Designing a nanobody against a zinc-ribbon protein

The target is a zinc-ribbon domain-containing protein from Lipirellula-type bacteria, namely Lacipirellula limnantheis, and the sequence used may be just one domain of it. The binder is a nanobody, a single antibody domain with three variable loops, CDR1 to CDR3.

Target sequence: MAAEYYERDGIKYEIHVQTKSGQFAARWTCPVCQTTGGPSRWFHFEKEAIDRNKVSAFIEHHNVFHKAARSAAG

Starting nanobody: EVQLVESGGGLVQAGGFLRLSCELRGSTVDGYLVAWFRQAPGKEREFVAGMGFMTFYREFVKGRFTISRDNAKSTVYLQMSSLKPEDTAIYFCARSKNRNGLVNSLKDFYWGRGTQVTVSS

The two are predicted to dock like this:
Amino acid sequence: MAAEYYERDGIKYEIHVQTKSGQFAARWTCPVCQTTGGPSRWFHFEKEAIDRNKVSAFIEHHNVFHKAARSAAG
Amino acid sequence: EVQLVESGGGLVQAGGFLRLSCELRGSTVDGYLVAWFRQAPGKEREFVAGMGFMTFYREFVKGRFTISRDNAKSTVYLQMSSLKPEDTAIYFCARSKNRNGLVNSLKDFYWGRGTQVTVSS
Repeated sequence: MAAEYYERDGIKYEIHVQTKSGQFAARWTCPVCQTTGGPSRWFHFEKEAIDRNKVSAFIEHHNVFHKAARSAAG
Repeated sequence: EVQLVESGGGLVQAGGFLRLSCELRGSTVDGYLVAWFRQAPGKEREFVAGMGFMTFYREFVKGRFTISRDNAKSTVYLQMSSLKPEDTAIYFCARSKNRNGLVNSLKDFYWGRGTQVTVSS
């Protein structure tokens, strides 16, 4: 199992890819609040597993908790 | 008009179990981001668990809580086990306003009124 890092607004999210029988799943971890997501379902391509986790981490988590706090200052 | 009604809170001893329920009235949960938050006295409301494209949990959960949903009943659950005194809080259910999962802030959620969970030592 290997961890890769994907950056959003200066925050490096860890995405851990797991392989089994030629298929891919992944899970993610937020370094700021330690929220963890996944694992995803199994996909035929690694990029699919990574992209599903980016949607979860960036859209469903980051935009709510780490983007909104900055806009409330305006 | 979307209403969220939490239930299942109460007083329980440390190490105990509770299952919180959140019924949506006037709408559904299928295809939406749903979440549980909590707020202890004198503290800010904090995220506990969410379910959208996948499930995600704050670290303090440590595998003790499980979020789930029953689309047929328009209900979201939080199964809580190994409860600790520091879990004492009002627990709030929330559902995103948009079906496609696009959220930008806590203003993009409908909120319930909360249910009290009290864990005695």

Residues are numbered sequentially along each chain, not by an antibody scheme. The site on the target combines Trp28, the strand and loop residues from Cys33 to Ser40, and a largely helical stretch from Arg52 to Lys67. Every structure and every change in binding here is computed, not measured. Each candidate is made from the best design so far, called the parent, and compared with it.

1. Q: May I ask whether T55N is bad news for binding? A: No, it is predicted to be good news. The binder's Thr55, in CDR2, forms a backbone-to-backbone hydrogen bond with the target's Gly38. Asn55 keeps that bond, and the neighbouring binder residue Met54 gains a contact with the target's Gly37. Asparagine tolerates backbone shapes that the branched threonine resists, so it may let the loop settle more comfortably. T55N is carried forward.

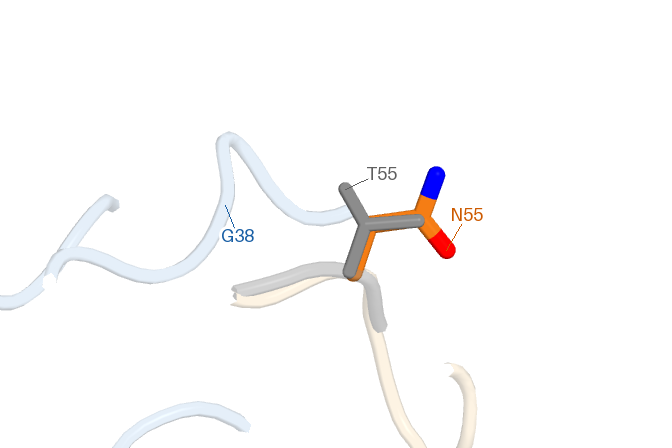
T55N beside the target's Gly38, with the old side chain in gray, the new one in orange and target residues in blue. Here and below, any dashes link polar atoms that lie close in one sampled model; only those that persist from model to model count as bonds in the text.

2. Q: Would the Y57K variant be preferred over the parent for engaging the target? A: No, the parent is predicted to bind far better. The binder's Tyr57, also in CDR2, hydrogen-bonds backbone to backbone with the target's Thr36. With lysine, no reliable bound arrangement emerges. Lysine has the same backbone groups, so that bond alone does not explain the loss; the tyrosine side chain may help hold the loop in shape.

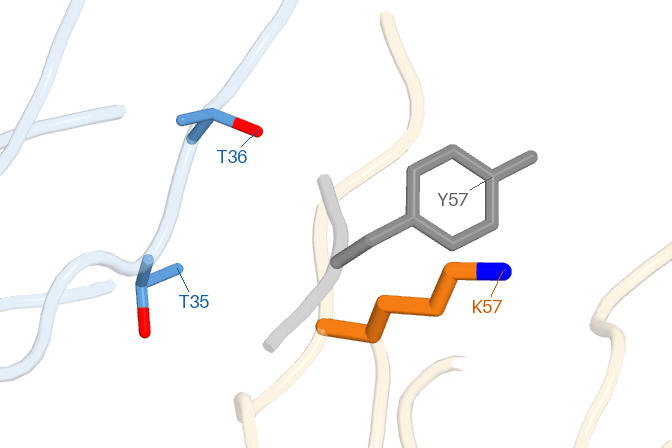
Y57K, shown with the target's Thr35 and Thr36.

3. Q: With S105Y, is binding tightened or loosened? A: Seemingly neither, according to the prediction. The binder's Ser105, in CDR3, has no lasting contact with the target. The much larger tyrosine only grazes the target's Ser71, while the binder's Met54 loses its contact with Gly37. Extra bulk at this edge appears to find little to grip, and the parent stays.

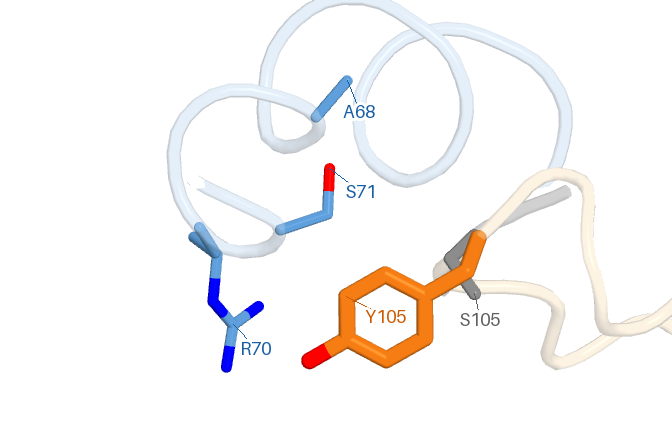
S105Y, shown with the target's Ala68, Arg70 and Ser71.

4. Q: Thinking about L33E for the binder: is it worth it? A: Probably not; binding is predicted to fall sharply. The binder's Leu33, in CDR1, rests against the target's Glu60, and with glutamate there the model cannot place the nanobody convincingly. Putting one negative charge beside another, while giving up a hydrophobic side chain, is a plausible cause.

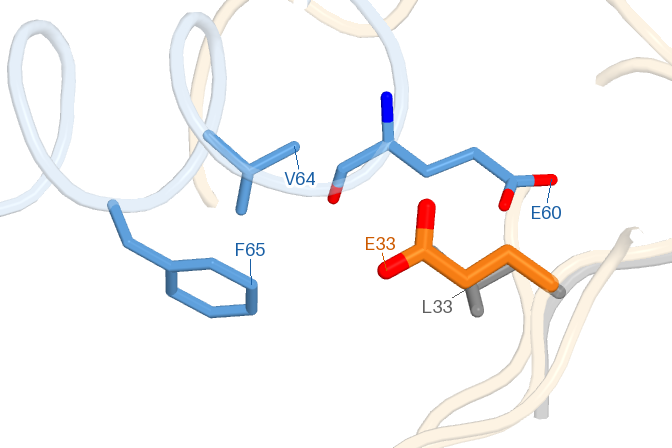
L33E, shown with the target's Glu60, Val64 and Phe65.

5. Q: Good or bad for binding: Y57T/G101H? A: Bad, in the prediction. The binder's Thr57 keeps the backbone bond to the target's Thr36. In CDR3, Gly101 brushes the target's Ile59 and Glu60, whereas His101 brushes only Ile59. Losing the aromatic ring could matter, as could losing glycine's flexibility, but this candidate cannot separate the two.

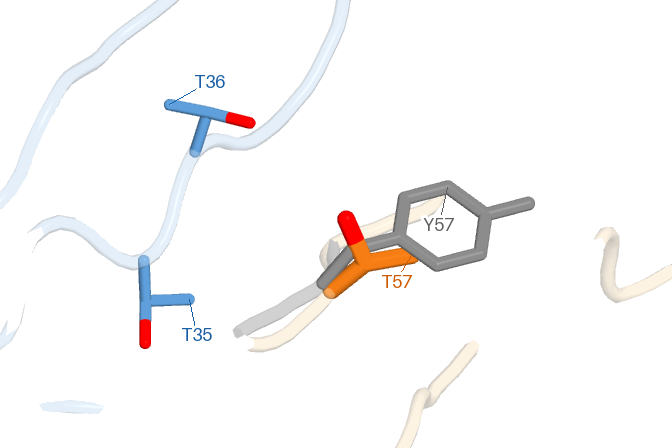
Y57T, shown with the target's Thr35 and Thr36.

6. Q: Is L33F/G101N bad news for binding? A: Yes, it is predicted to be very bad news. In the parent, the binder's Leu33 leans on the target's Glu60, and Gly101 lies lightly against Ile59 and Glu60. The candidate has no dependable docked structure. Both mutations add bulk near the same part of the helix, so crowding is possible, though neither can be singled out.

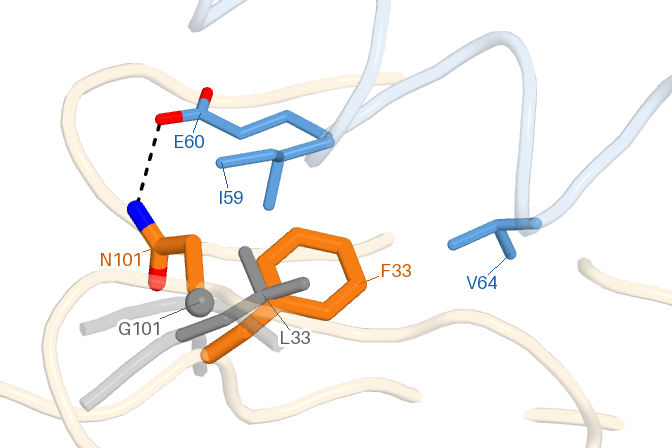
L33F/G101N, shown with the target's Ile59, Glu60 and Val64.

7. Q: Would N55D/N104F be preferred over the parent? A: No, the parent is expected to bind better. The binder's Asp55 retains the backbone bond to the target's Gly38 but adds a negative charge. In CDR3, Asn104 skims the target's Asn63, Val64 and Lys67, while Phe104 skims only Asn63 and Val64. The new charge may be unwelcome, or the ring may suit this partly polar patch poorly.

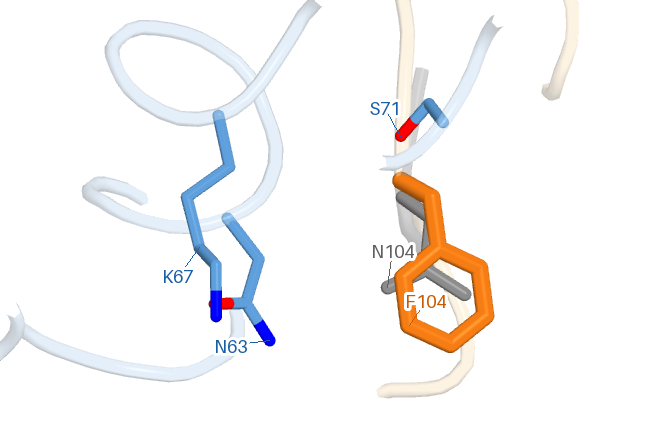
N104F, shown with the target's Asn63, Lys67 and Ser71.

8. Q: Does R58V/L102A tighten or loosen binding? A: It tightens it, by the look of the prediction. The binder's Arg58, in CDR2, hydrogen-bonds to the backbone of the target's Cys33 in the starting design, but in the parent it merely grazes Cys33 and Thr35. Val58 grazes only Thr35. In CDR3, Leu102 and Ala102 both make slight contact with the target's Ile59. Nothing new is gained at these positions, so the contacts do not explain the improvement or show which mutation supplies it. Both are carried forward.

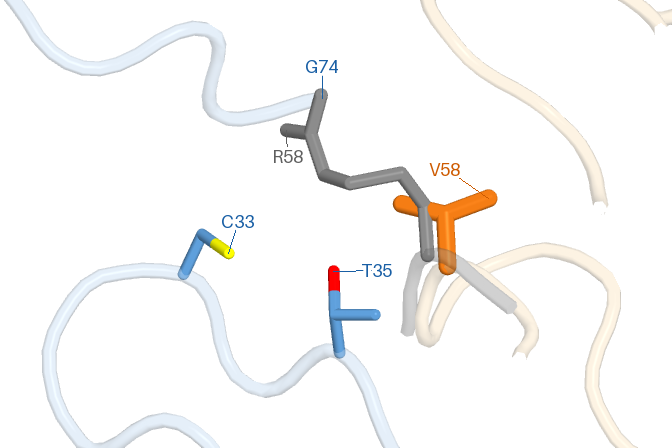
R58V, shown with the target's Cys33, Thr35 and Gly74.

9. Q: How about F53L: is it worth making? A: Probably not; weaker binding is predicted. The binder's Phe53, in CDR2, lies against the target's Arg52, Val55 and Glu60, and its backbone hydrogen-bonds to Glu60. Leucine keeps all these partners. The difference may lie in how fully they are covered, since a flat ring offers more surface to the helix than leucine does.

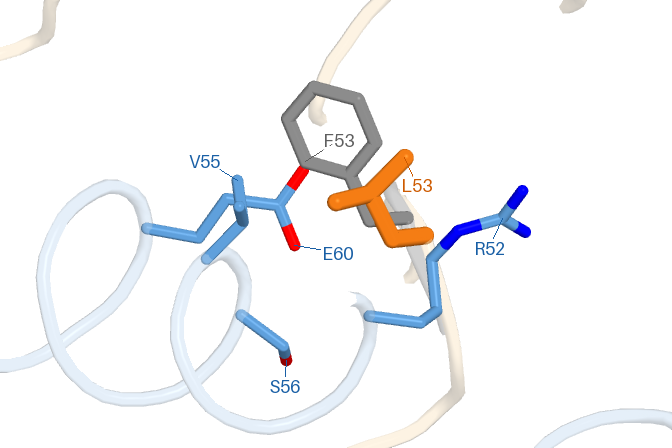
F53L, shown with the target's Arg52, Val55, Ser56 and Glu60.

10. Q: Is Y57F good or bad for binding? A: Bad, as modelled. The binder's Phe57 preserves both the ring and the backbone bond to the target's Thr36, losing only the hydroxyl. The contacts do not account for the decline. Taken with the lysine and threonine candidates, it suggests that the whole tyrosine is useful, perhaps in supporting the binder's own structure.

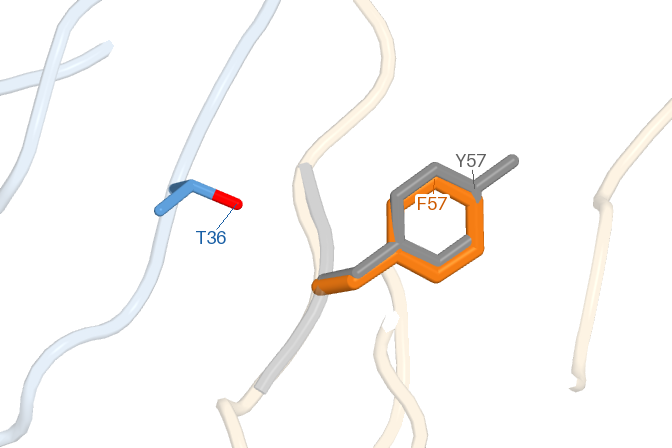
Y57F, shown with the target's Thr36.

11. Q: Might A102T be bad news for binding? A: No, it is predicted to be neither good nor bad. The binder's Ala102 only just reaches the target's Ile59, and threonine does the same. This peripheral CDR3 position seems to accept either small side chain, with no evident use for the added hydroxyl. The parent keeps alanine.

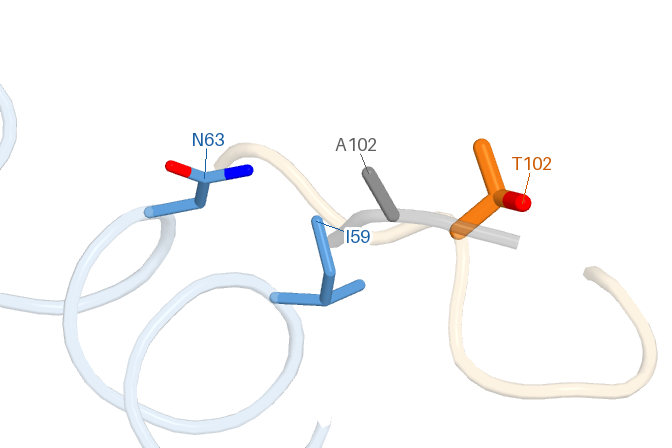
A102T, shown with the target's Ile59 and Asn63.

12. Q: Would L33A/E59F engage the target better than the parent? A: No, the parent is far ahead in predicted binding. Its Leu33 sits against the target's Glu60, and its Glu59, in CDR2, against the target's Gln34. The candidate yields no trustworthy complex. Alanine could leave a gap at the helix, and phenylalanine could be a poor neighbour for the polar glutamine; either or both may be responsible.

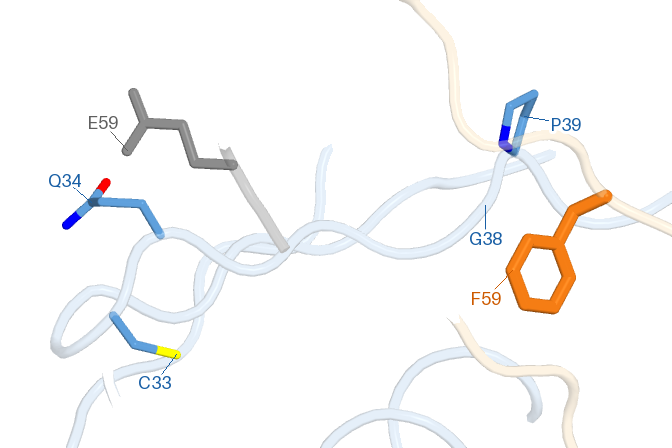
E59F, with the candidate laid onto the parent's pose beside the target's Cys33, Gln34, Gly38 and Pro39.

13. Q: With F56P/V103P, is binding tightened or loosened? A: Greatly loosened, the prediction suggests. The binder's Phe56, in CDR2, nestles among the target's Trp28, Thr35 and Glu60, and Val103, in CDR3, meets the target's Val64. With the prolines, the model settles on no credible binding position. Proline restricts the backbone and lacks an amide hydrogen, so either loop could be distorted, in addition to the loss of hydrophobic contact.

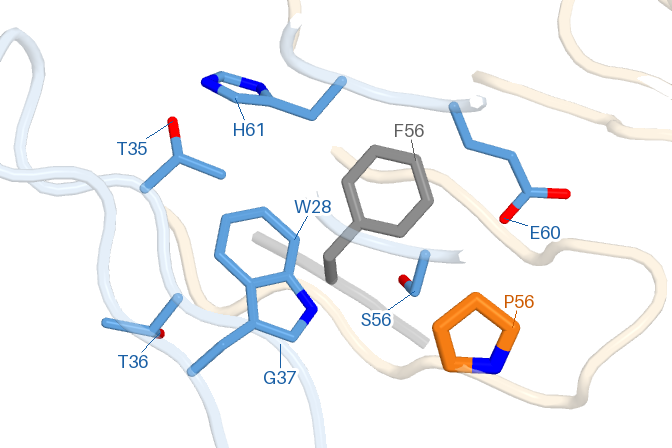
F56P, with the candidate laid onto the parent's pose near the target's Trp28, Thr35 and Glu60.

14. Q: Is L33M/V58I worth trying on the binder? A: Probably not; a large drop in binding is predicted. The binder's Met33 still rests on the target's Glu60, and Ile58 grazes Thr35 as valine does. These unchanged contacts leave the drop unexplained. Every candidate that replaces Leu33 fares very poorly, which hints at a need for leucine's shape, but only L33E tests that position alone.

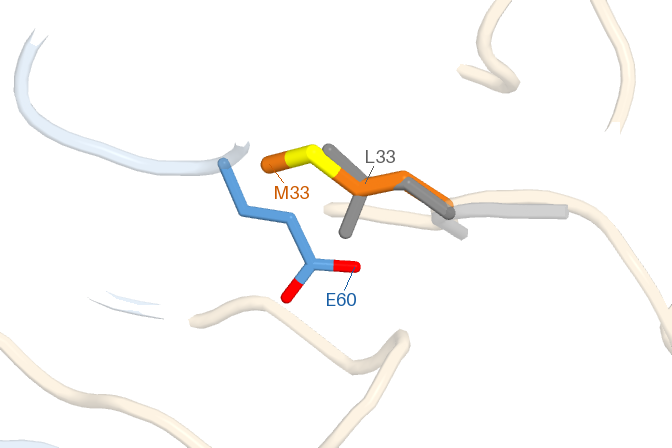
L33M, shown with the target's Glu60.

15. Q: Good or bad for binding: M54L? A: Good, by the prediction. The binder's Met54, in CDR2, fits between the target's Gly37, Gly38 and Ser40 on one side and the helix residues Arg52, Asn53 and Ser56 on the other. Leucine keeps all of these but Gly37. Being more compact and less flexible, it may fill the space with less loss of freedom on binding. M54L is carried forward.

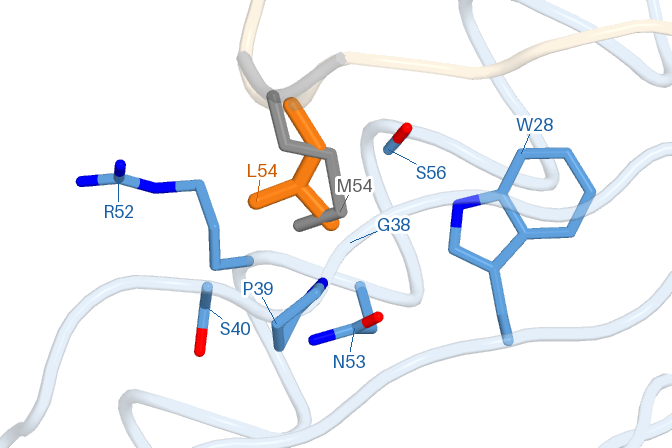
M54L, shown with the target's Trp28, Gly38, Pro39, Ser40, Arg52, Asn53 and Ser56.

16. Q: May I ask whether F56Y is bad news for binding? A: Yes, the predicted loss is large. Like Phe56, the binder's Tyr56 contacts the target's Trp28 and Glu60, but it trades Thr35 for Gly37 and Ser56, and forms hydrogen bonds to Ser56 and Glu60. Its binder neighbours adjust too: Phe53 picks up the target's Ser56, and Leu54 gains Gly37 but loses Arg52. The hydroxyl may disturb a snug fit, or cost more to strip of water than its bonds repay. New hydrogen bonds do not guarantee a better design.

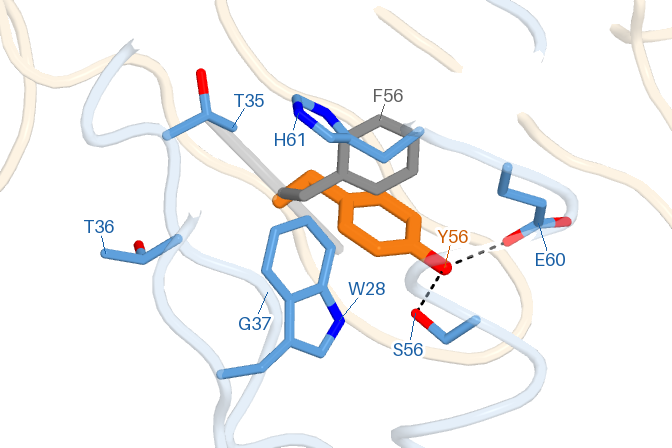
F56Y, shown with the target's Trp28, Thr35, Gly37, Ser56 and Glu60.

17. Q: Would F53L be preferred over the parent now that Leu54 is beside it? A: No, the parent is again predicted to bind better. The binder's Leu53 matches the phenylalanine's contacts with the target's Arg52, Val55 and Glu60, including the backbone hydrogen bond to Glu60. The same result with either neighbour supports the idea that the ring fits this helix face better.

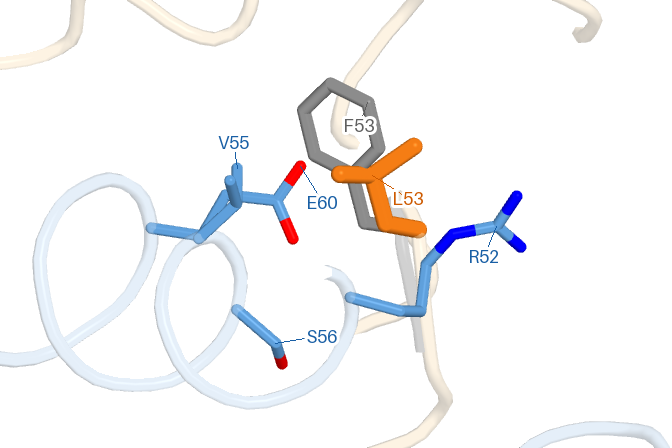
F53L, shown with the target's Arg52, Val55, Ser56 and Glu60.

18. Q: In the current parent, does Y57K tighten or loosen binding? A: It loosens it greatly, going by the prediction. The binder's Tyr57 still makes its backbone bond to the target's Thr36, and lysine once more leaves the complex without a reliable arrangement. The mutations adopted in between do not appear to relieve the dependence on tyrosine.

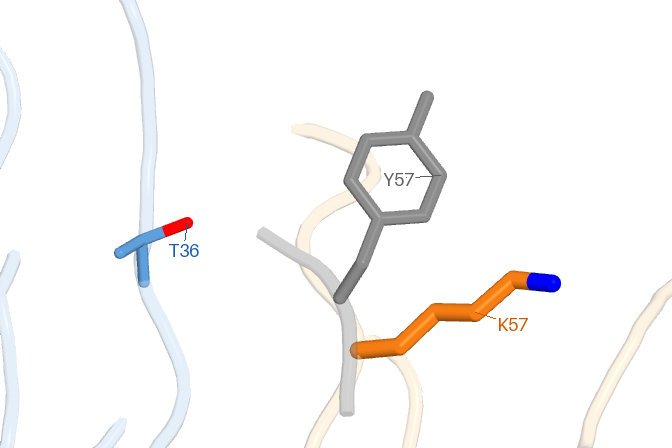
Y57K, shown with the target's Thr36.

The best design is candidate 15, which carries M54L/T55N/R58V/L102A. Its predicted binding is far better than that of the starting nanobody, although confidence in the modelled interface is only moderate.

Final nanobody: EVQLVESGGGLVQAGGFLRLSCELRGSTVDGYLVAWFRQAPGKEREFVAGMGFLNFYVEFVKGRFTISRDNAKSTVYLQMSSLKPEDTAIYFCARSKNRNGAVNSLKDFYWGRGTQVTVSS

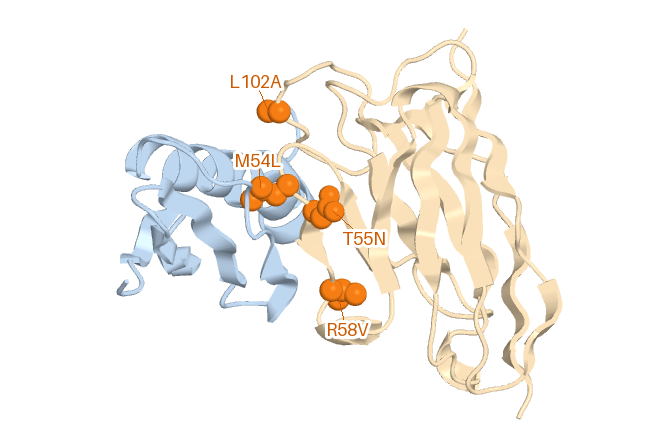
The whole final complex, with the target in pale blue, the binder in pale orange and the side chains that differ from the start as orange spheres.

What does this target want from a binder? The predictions favor an interface carried mainly by CDR2. They prefer an aromatic Phe53 against the target's helix, a compact hydrophobic Leu54 between loop and helix, and Phe56, with no hydroxyl, beside the target's Trp28. The binder's Asn55 and Tyr57 make backbone hydrogen bonds with the target's Gly38 and Thr36, and their side chains matter even so.

Outside CDR2, the predictions favor keeping Leu33 against the target's Glu60. In the final model, the binder's Val103 meets the target's Val64, and its Leu106 and framework residues Phe37 and Phe47 gather around the target's Phe65. The binder's Asn104 hydrogen-bonds to Lys67, and its Glu59 rests on Gln34. None of these latter contacts is tested on its own. At the edges, Val58 and Ala102 are favored as a pair, while Thr102 or Tyr105 makes little difference.

The predictions argue against a negative charge at binder position 33, leucine at 53, tyrosine at 56, and every tested replacement of Tyr57. They also disfavor the paired prolines at 56 and 103, and both candidates that replace Gly101, though those results cannot be assigned to a single mutation.